# Side-chain substitutions in a minibinder against a DinB-like protein

The target is a DinB-like domain-containing protein from Myroides.

Target sequence: MKTSDLSKLQYYIDSLPSKLNAFTEEEFAHKTAPDKWSKKELVGHLIDSATNNHHRFVRGQFEANPVISYAQNEWVLATSYQQMSQELVIDTWKMYNTFLLNLICTISPEILDKHMANGHTLSFLFADYVSHLEHHLEQIFEDFDFKA

Starting binder sequence: MRRLTEDELEREAARRFYRRRDELADRGNPVMQEARQEGIPVGGKDPELAALYQREYERAARRYNQ

The two are predicted to dock like this:
């Protein structure tokens, strides 16, 4: 697991809530089409990504290569992020990523590099988690700076 | 035109992978639709997903490290 992945996630935990709260409620919840996610739903999807990767990081420590996938569109719809307050969605994302960063930091490097979920090491999955987060940050923010 | 470190290049390739996967899924590619729907990580076991990541890695390397 790369130190840069840890510091990037910490940077996002520290910086994104204020940037997300800078959107008005109208901007945050705006849907350009019924089948397109709002910024609120995009953050909701990032919470779901944290939820499912939480399970990969935990179960991968004691199961042999568990396969954990999720129906992302159904998760966003069933959770009804669009009906939640902007504050709740942002605070949940921050809290859960703070929890997830702490969890990753407690796992030994040997376990991170040798234990598997979804056919990948746990260290690979964490790097991928950060990249997937950045992918959706590009959808939320124009000219997002990925420097950490 | 700054050259990317290896870490920066891998991240750019991963972002390009996800963007292209979403484009192909929107066009009806069933492998990409499944990968998006199921939250399958970059690279995946599927040869089509692995090939997509490799192509985006090579494109990123050509763009930023030439």
């Amino acid at each position: 697991m790369k130190t840069s992945d840890l510091s990037k996630l910490q940077y996002y935990i520290d910086s994104l809530p204020s940037k997300l709260n800078a959107f008005t409620e109208e901007e945050f919840a705006h849907k350009t089409a019924p089948d397109k996610w709002s910024k609120k739903e995009l953050v909701g999807h990032l919470i779901d990504s944290a939820t499912n990767n939480h399970h990969r990081f935990v179960r991968g420590q004691f199961e042999a290569n568990p396969v954990i996938s999720y129906a992302q569109n159904e998760w966003v719809l069933a959770t009804s992020y669009q009906q939640m307050s902007q504050e709740l969605v942002i605070d949940t994302w921050k809290m859960y990523n703070t929890f997830l960063l702490n969890l990753i930091c407690t796992i030994s490097p040997e376990i991170l590099d040798k234990h598997m979920a979804n056919g990948h090491t746990l260290s690979f999955l964490f790097a991928d988690y950060v990249s997937h987060l950045e992918h959706h940050l590009e959808q939320i923010f124009e000219d997002f700076d990925f420097k950490a | 035109m700054r050259r990317l470190t290896e870490d920066e290049l891998e991240r750019e390739a991963a972002r390009r992978f996800y963007r292209r996967r979403d484009e192909l899924a929107d066009r009806g590619n069933p492998v990409m639709q499944e990968a998006r729907q199921e939250g399958i990580p970059v690279g995946g076991k599927d040869p089509e997903l692995a090939a997509l990541y490799q192509r985006e890695y090579e494109r990123a390397a050509r763009r930023y490290n030439q």

All structures and outcomes described here are computed predictions, not laboratory measurements.

## The first helix and the interface loop

With Glu10Tyr + Pro41Asn, the variant is predicted to bind less well than the starting design, which remains the template for further substitution. In the template, binder Glu10 forms a salt bridge with target Lys2, and Pro41, in the loop after the second helix, rests against target His120 and Leu125. The variant cannot be placed reliably, and neither substitution can be blamed individually.

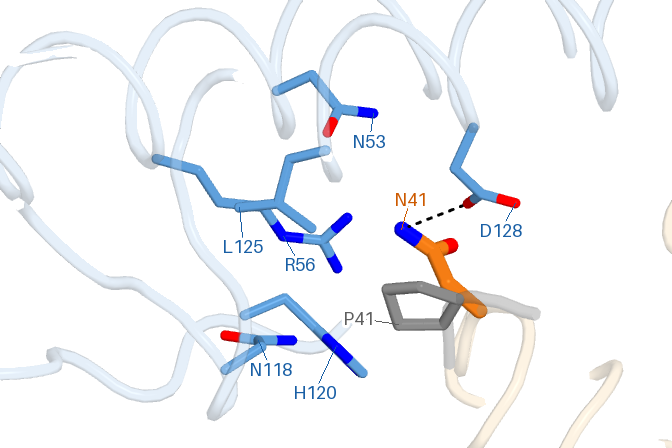
Pro41Asn near target His120 and Leu125, with the old side chain gray, the new one orange and target residues blue. Throughout, dashed lines are the polar contacts of just the one model drawn; the text counts only contacts that most of the models share.

What Val42Ala produces is tighter predicted binding, and this variant becomes the template. Valine at this loop position lies against target Phe124 and Asp128. Alanine gives up that packing, keeps the backbone hydrogen bond to Asp128 and adds another to target His120, suggesting that a smaller side chain lets the loop settle more favorably.

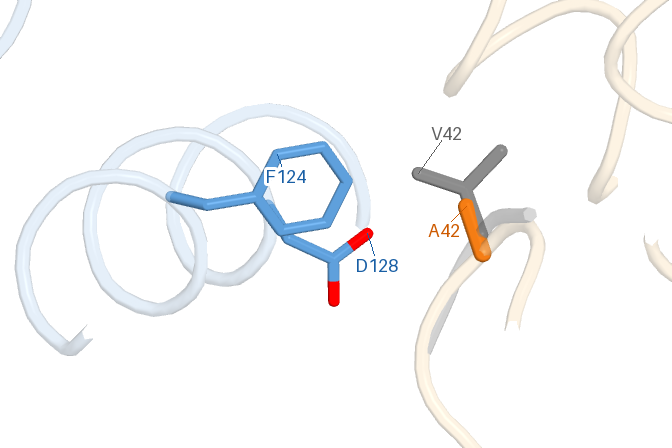
Val42Ala beside target Phe124 and Asp128.

Should Tyr18Asn + Arg36Glu + Lys45Ile be adopted, the target is expected to be held far more weakly, so the template stands. Binder Tyr18 ordinarily hydrogen-bonds to target Asp128 and lies against His132 and His135, Arg36 makes a backbone hydrogen bond with target Gln72, and Lys45 is peripheral. Losing the aromatic ring is a plausible cause, but there is no dependable pose to confirm it.

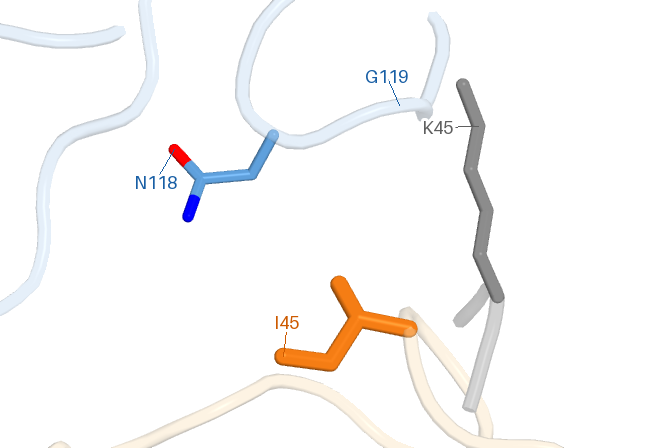
Lys45Ile, laid onto the template's pose, near target Asn118 and Gly119.

Introduced into the template, Arg15Asn + Tyr18Ser + Arg19Tyr produces a large loss in predicted binding and is discarded. It strips the first helix of the Tyr18 ring and of the arginines that pair with target Glu134 and Glu138. The resulting pose is uncertain, although poorer charge complementarity may contribute.

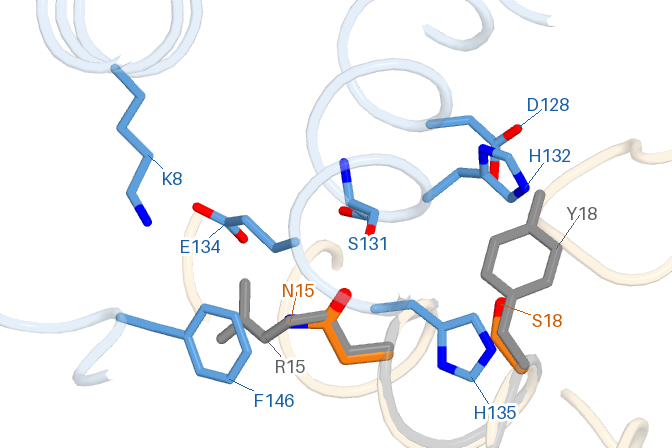
Arg15Asn + Tyr18Ser, laid onto the template's pose, near target Asp128, Glu134, His135 and Phe146.

If Arg15Lys + Arg36Lys + Gly44Ile goes ahead, the template remains by far the better predicted binder. No reliable pose emerges, even with both charges preserved. Lysine may not reproduce the fit of binder Arg15 against target Ser131, Glu134 and Phe146, or isoleucine may strain the loop where Gly44 skims target His120.

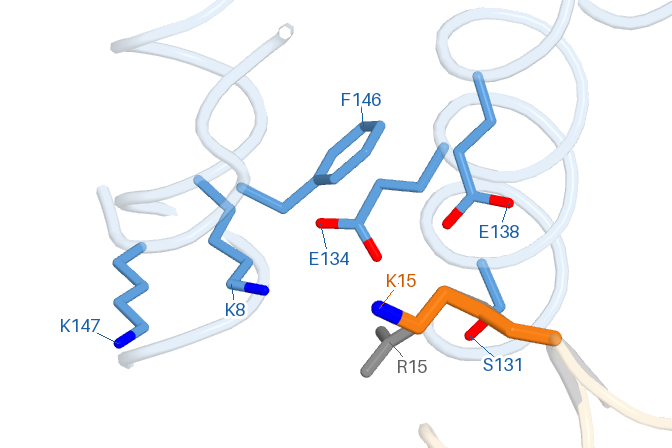
Arg15Lys among target Ser131, Glu134 and Phe146.

Glu10Arg + Ala14Gly yields tighter modelled binding and is carried forward. In the first helix, binder position 10 trades its salt bridge with target Lys2 for glancing contact with Ser123, Phe124 and Ser131, while position 14 stays marginal. Binder Arg11 gains packing against target Ser4 and Val130, so the helix may sit slightly differently, but neither substitution can be credited alone.

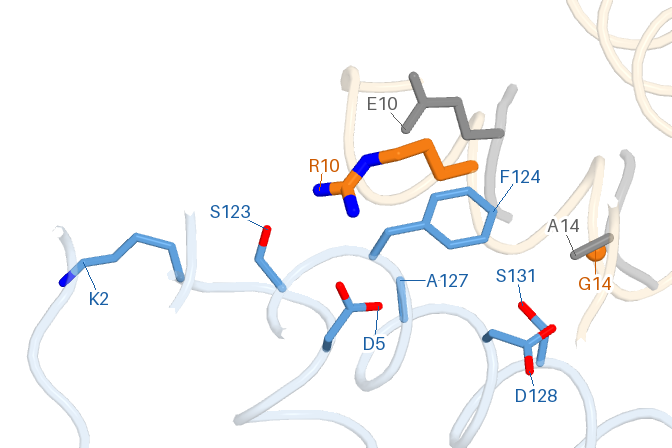
Glu10Arg + Ala14Gly near target Lys2, Ser123, Phe124 and Ser131.

Should Arg19Lys + Pro41Tyr be adopted, the predicted hold on the target is far weaker, and the template is retained. Lysine fails to keep the salt bridge from binder position 19 to target Glu138. Tyrosine lies against target Phe124, Leu125 and Asp128, abandoning proline's contacts with Arg56, Asn118 and His120, and binder Gly39 loses its backbone bond to Arg56. Either disruption could be costly.

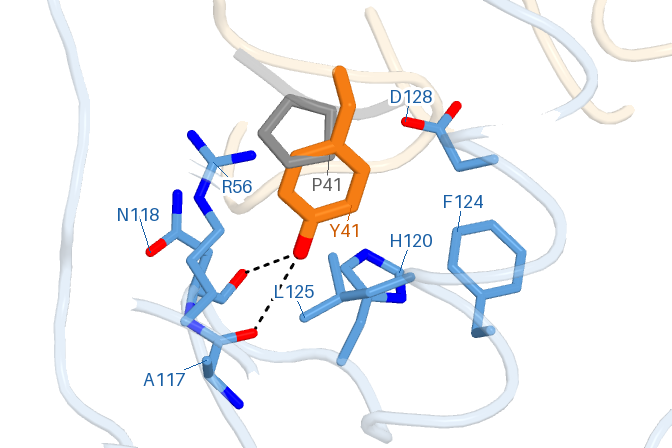
Pro41Tyr among target Arg56, Phe124, Leu125 and Asp128.

## Around the end of the second helix

Introduced alone, Glu38Leu produces essentially no net change in predicted binding, leaving the template as it is. Both residues join the binder's second helix to target Tyr70 through a hydrogen bond between backbones, which probably explains why the side chain matters little.

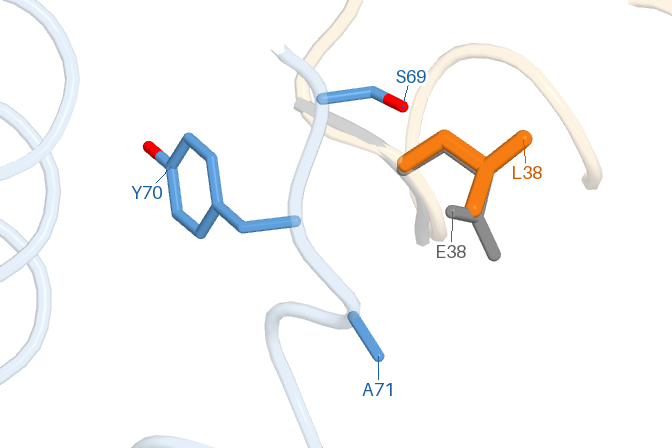
Glu38Leu beside target Ser69, Tyr70 and Ala71.

If Glu8Phe + Asp22Tyr + Gln37Arg is introduced, the template is predicted to be much the better binder and is kept. Binder Glu8 hardly reaches the target, but Asp22 hydrogen-bonds to target His135 and Gln139, and Gln37 to target Gln72, Asn73 and Glu74. Larger replacements may disturb these polar contacts, though the variant's placement is too uncertain to tell.

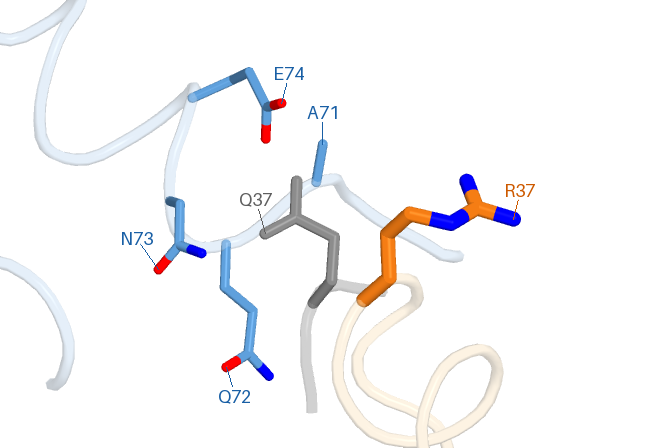
Gln37Arg near target Ala71, Gln72, Asn73 and Glu74.

What Gly39Asp produces is roughly unaltered computed binding, so the template does not change. Glycine's backbone bond to target Arg56 gives way to hydrogen bonds with target Tyr70 and His132, plus packing against Tyr70. The gains and losses at this loop position apparently balance.

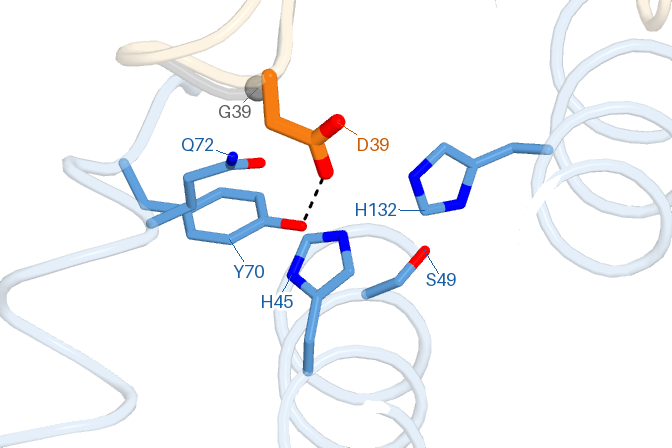
Gly39Asp near target His45, Tyr70 and His132.

Should Glu38Leu + Gly39Asp + Lys45Glu be adopted, the target is predicted to be held more tightly, and this combination becomes the template. Binder Leu38 loses the backbone bond to target Tyr70, while Asp39 both bonds to and packs against target Tyr70 and His132. Binder position 45, which only grazed target Asn65, now rests on target Gly119. Since the first two substitutions are neutral separately, the gain may come from Lys45Glu or from their joint effect with it.

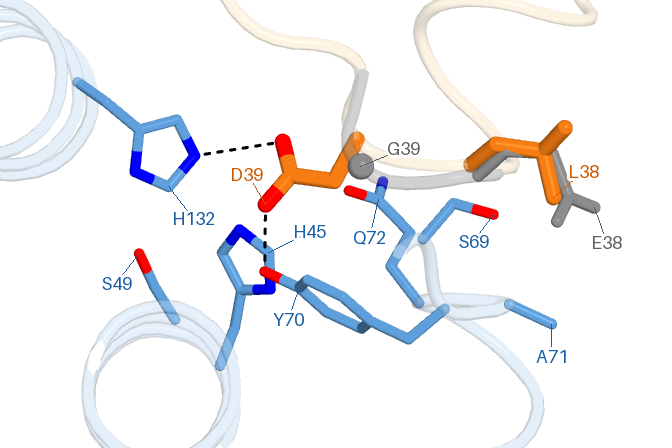
Glu38Leu + Gly39Asp near target Ser69, Tyr70, Ala71 and His132.

## The surface around target Asp128 and His132

Introduced into this template, Tyr18Phe produces no appreciable change in predicted binding and is not carried forward. Removing the hydroxyl eliminates the hydrogen bond to target Asp128, but the ring still lies against Asp128, His132 and His135 and also meets Ser131. Aromatic packing thus seems more important here than the hydrogen bond.

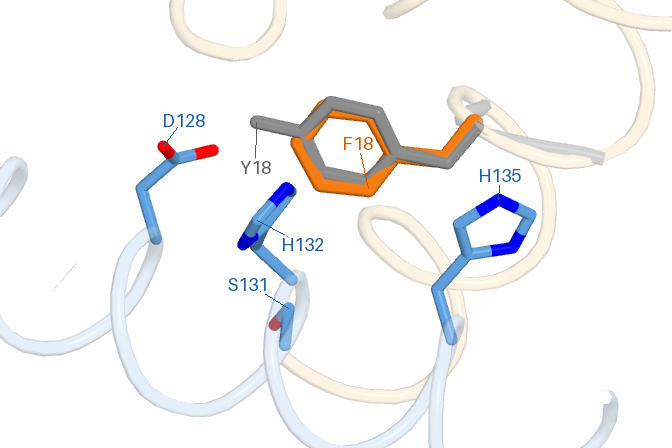
Tyr18Phe against target Asp128, Ser131, His132 and His135.

If Arg19Tyr + Gly43Leu + Glu45Thr goes ahead, the template remains the far better modelled binder. Binder Leu43 gains a backbone bond to target His120 and packing against His120 and Phe124. However, position 19 loses its salt bridge to target Glu138, position 45 leaves target Gly119, and Ala42 loses its bond to target His120. The added hydrophobic contact appears insufficient to compensate.

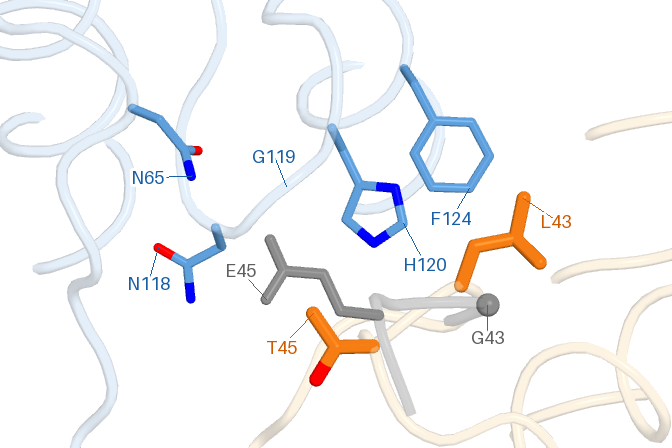
Gly43Leu + Glu45Thr near target Gly119, His120 and Phe124.

Arg10Met + Asp39Thr + Pro41Arg gives much weaker predicted binding and is set aside. In the template, these positions contact target Lys2, the Tyr70 and His132 pair, and the Arg56 and Leu125 pair, respectively. An arginine beside target Arg56 could cause crowding and repulsion, but without a trustworthy pose this is conjecture.

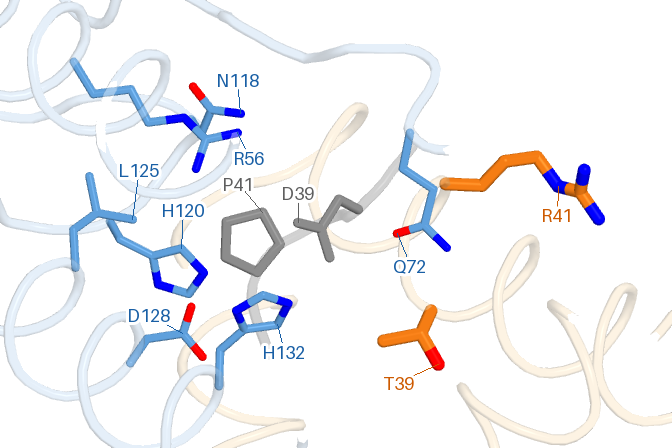
Asp39Thr + Pro41Arg, laid onto the template's pose, near target Arg56, Leu125 and His132.

Should Pro41His be adopted, the target is expected to be held far more weakly, so proline stays. Histidine keeps the packing against target Arg56 and Leu125, extends it to Asn118 and Asp128, and hydrogen-bonds to Arg56 and Asp128. Elsewhere, binder Asp39 and Glu45 lose packing against target His132 and Gly119, respectively. The contacts do not readily explain so large a loss; proline's ring may be needed to hold the loop in shape.

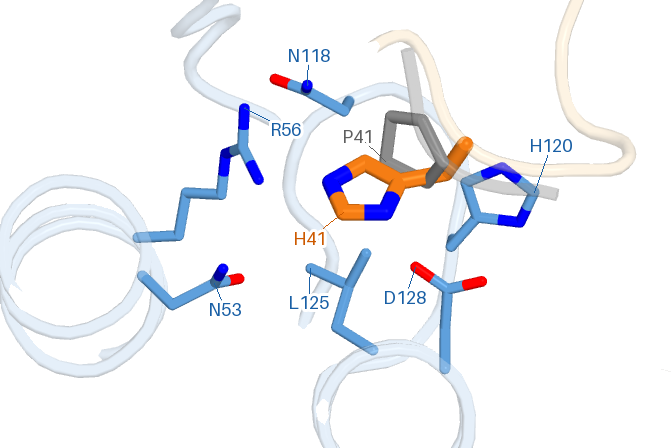
Pro41His among target Arg56, Asn118, Leu125 and Asp128.

Introduced together, Arg11Glu + Tyr18Phe + Pro41Val produce a large loss in computed binding and are not retained. Binder Arg11 pairs with target Asp5, whereas glutamate puts a like charge beside Asp5 and pairs with target Lys8. Valine shifts the contacts of position 41 from target Arg56 and Leu125 to Phe124 and Asp128. Phe18 packs as it does in the neutral single variant, which points toward the charge reversal, the lost proline or both.

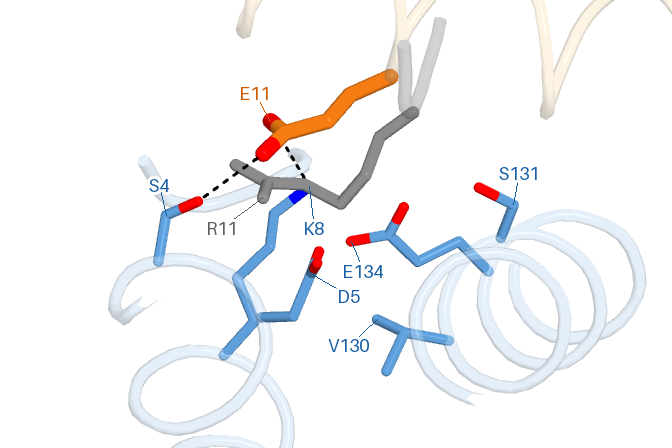
Arg11Glu near target Ser4, Asp5 and Lys8.

If Asp39Ser goes ahead, the template is approximately matched in predicted binding and stays in place. Serine loses aspartate's contacts with target His132 but still lies against target Tyr70, hydrogen-bonds to its backbone and to target Gln72, and restores the backbone bond to target Arg56. One small polar network seems able to replace another.

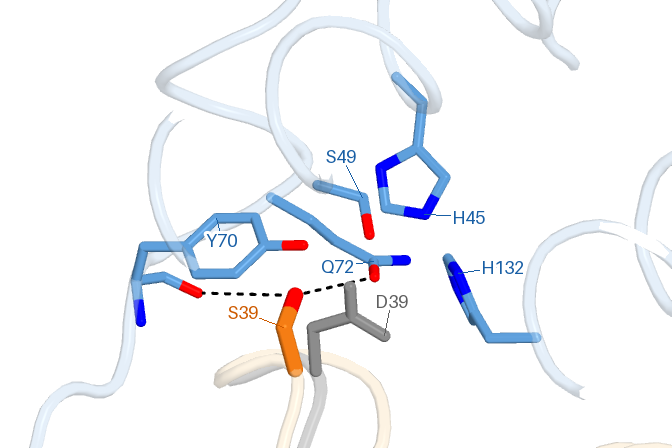
Asp39Ser near target Tyr70, Gln72 and His132.

## The interface as a whole

The best design carries Glu10Arg + Ala14Gly + Glu38Leu + Gly39Asp + Val42Ala + Lys45Glu and is predicted to bind far better than the starting design.

Final binder sequence: MRRLTEDELRREAGRRFYRRRDELADRGNPVMQEARQLDIPAGGEDPELAALYQREYERAARRYNQ

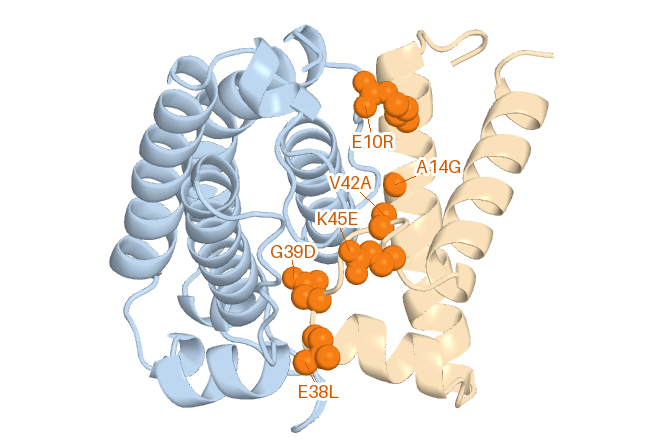
The final complex, with the target pale blue, the binder pale orange and side chains that differ from the start as orange spheres.

The predictions favor a first helix with arginines at binder positions 11, 15 and 19, facing target Asp5, Glu134 and Glu138, and an aromatic ring at 18, either tyrosine or phenylalanine, against target His132 and His135. Binder Asp22 and Gln37 supply hydrogen bonds. Support for these arginines and polar residues comes only from combined substitutions, as does the benefit of Arg10 with Gly14, and of Glu45 with Leu38 and Asp39.

In the binder's loop, the clearest preferences are proline at 41 and alanine over valine at 42. Position 39 accepts glycine, aspartate or serine, and neighboring position 38 accepts glutamate or leucine. The predictions argue against replacing Pro41, removing the ring at 18, or giving up the helix's salt bridges, even when the variant gains contacts elsewhere.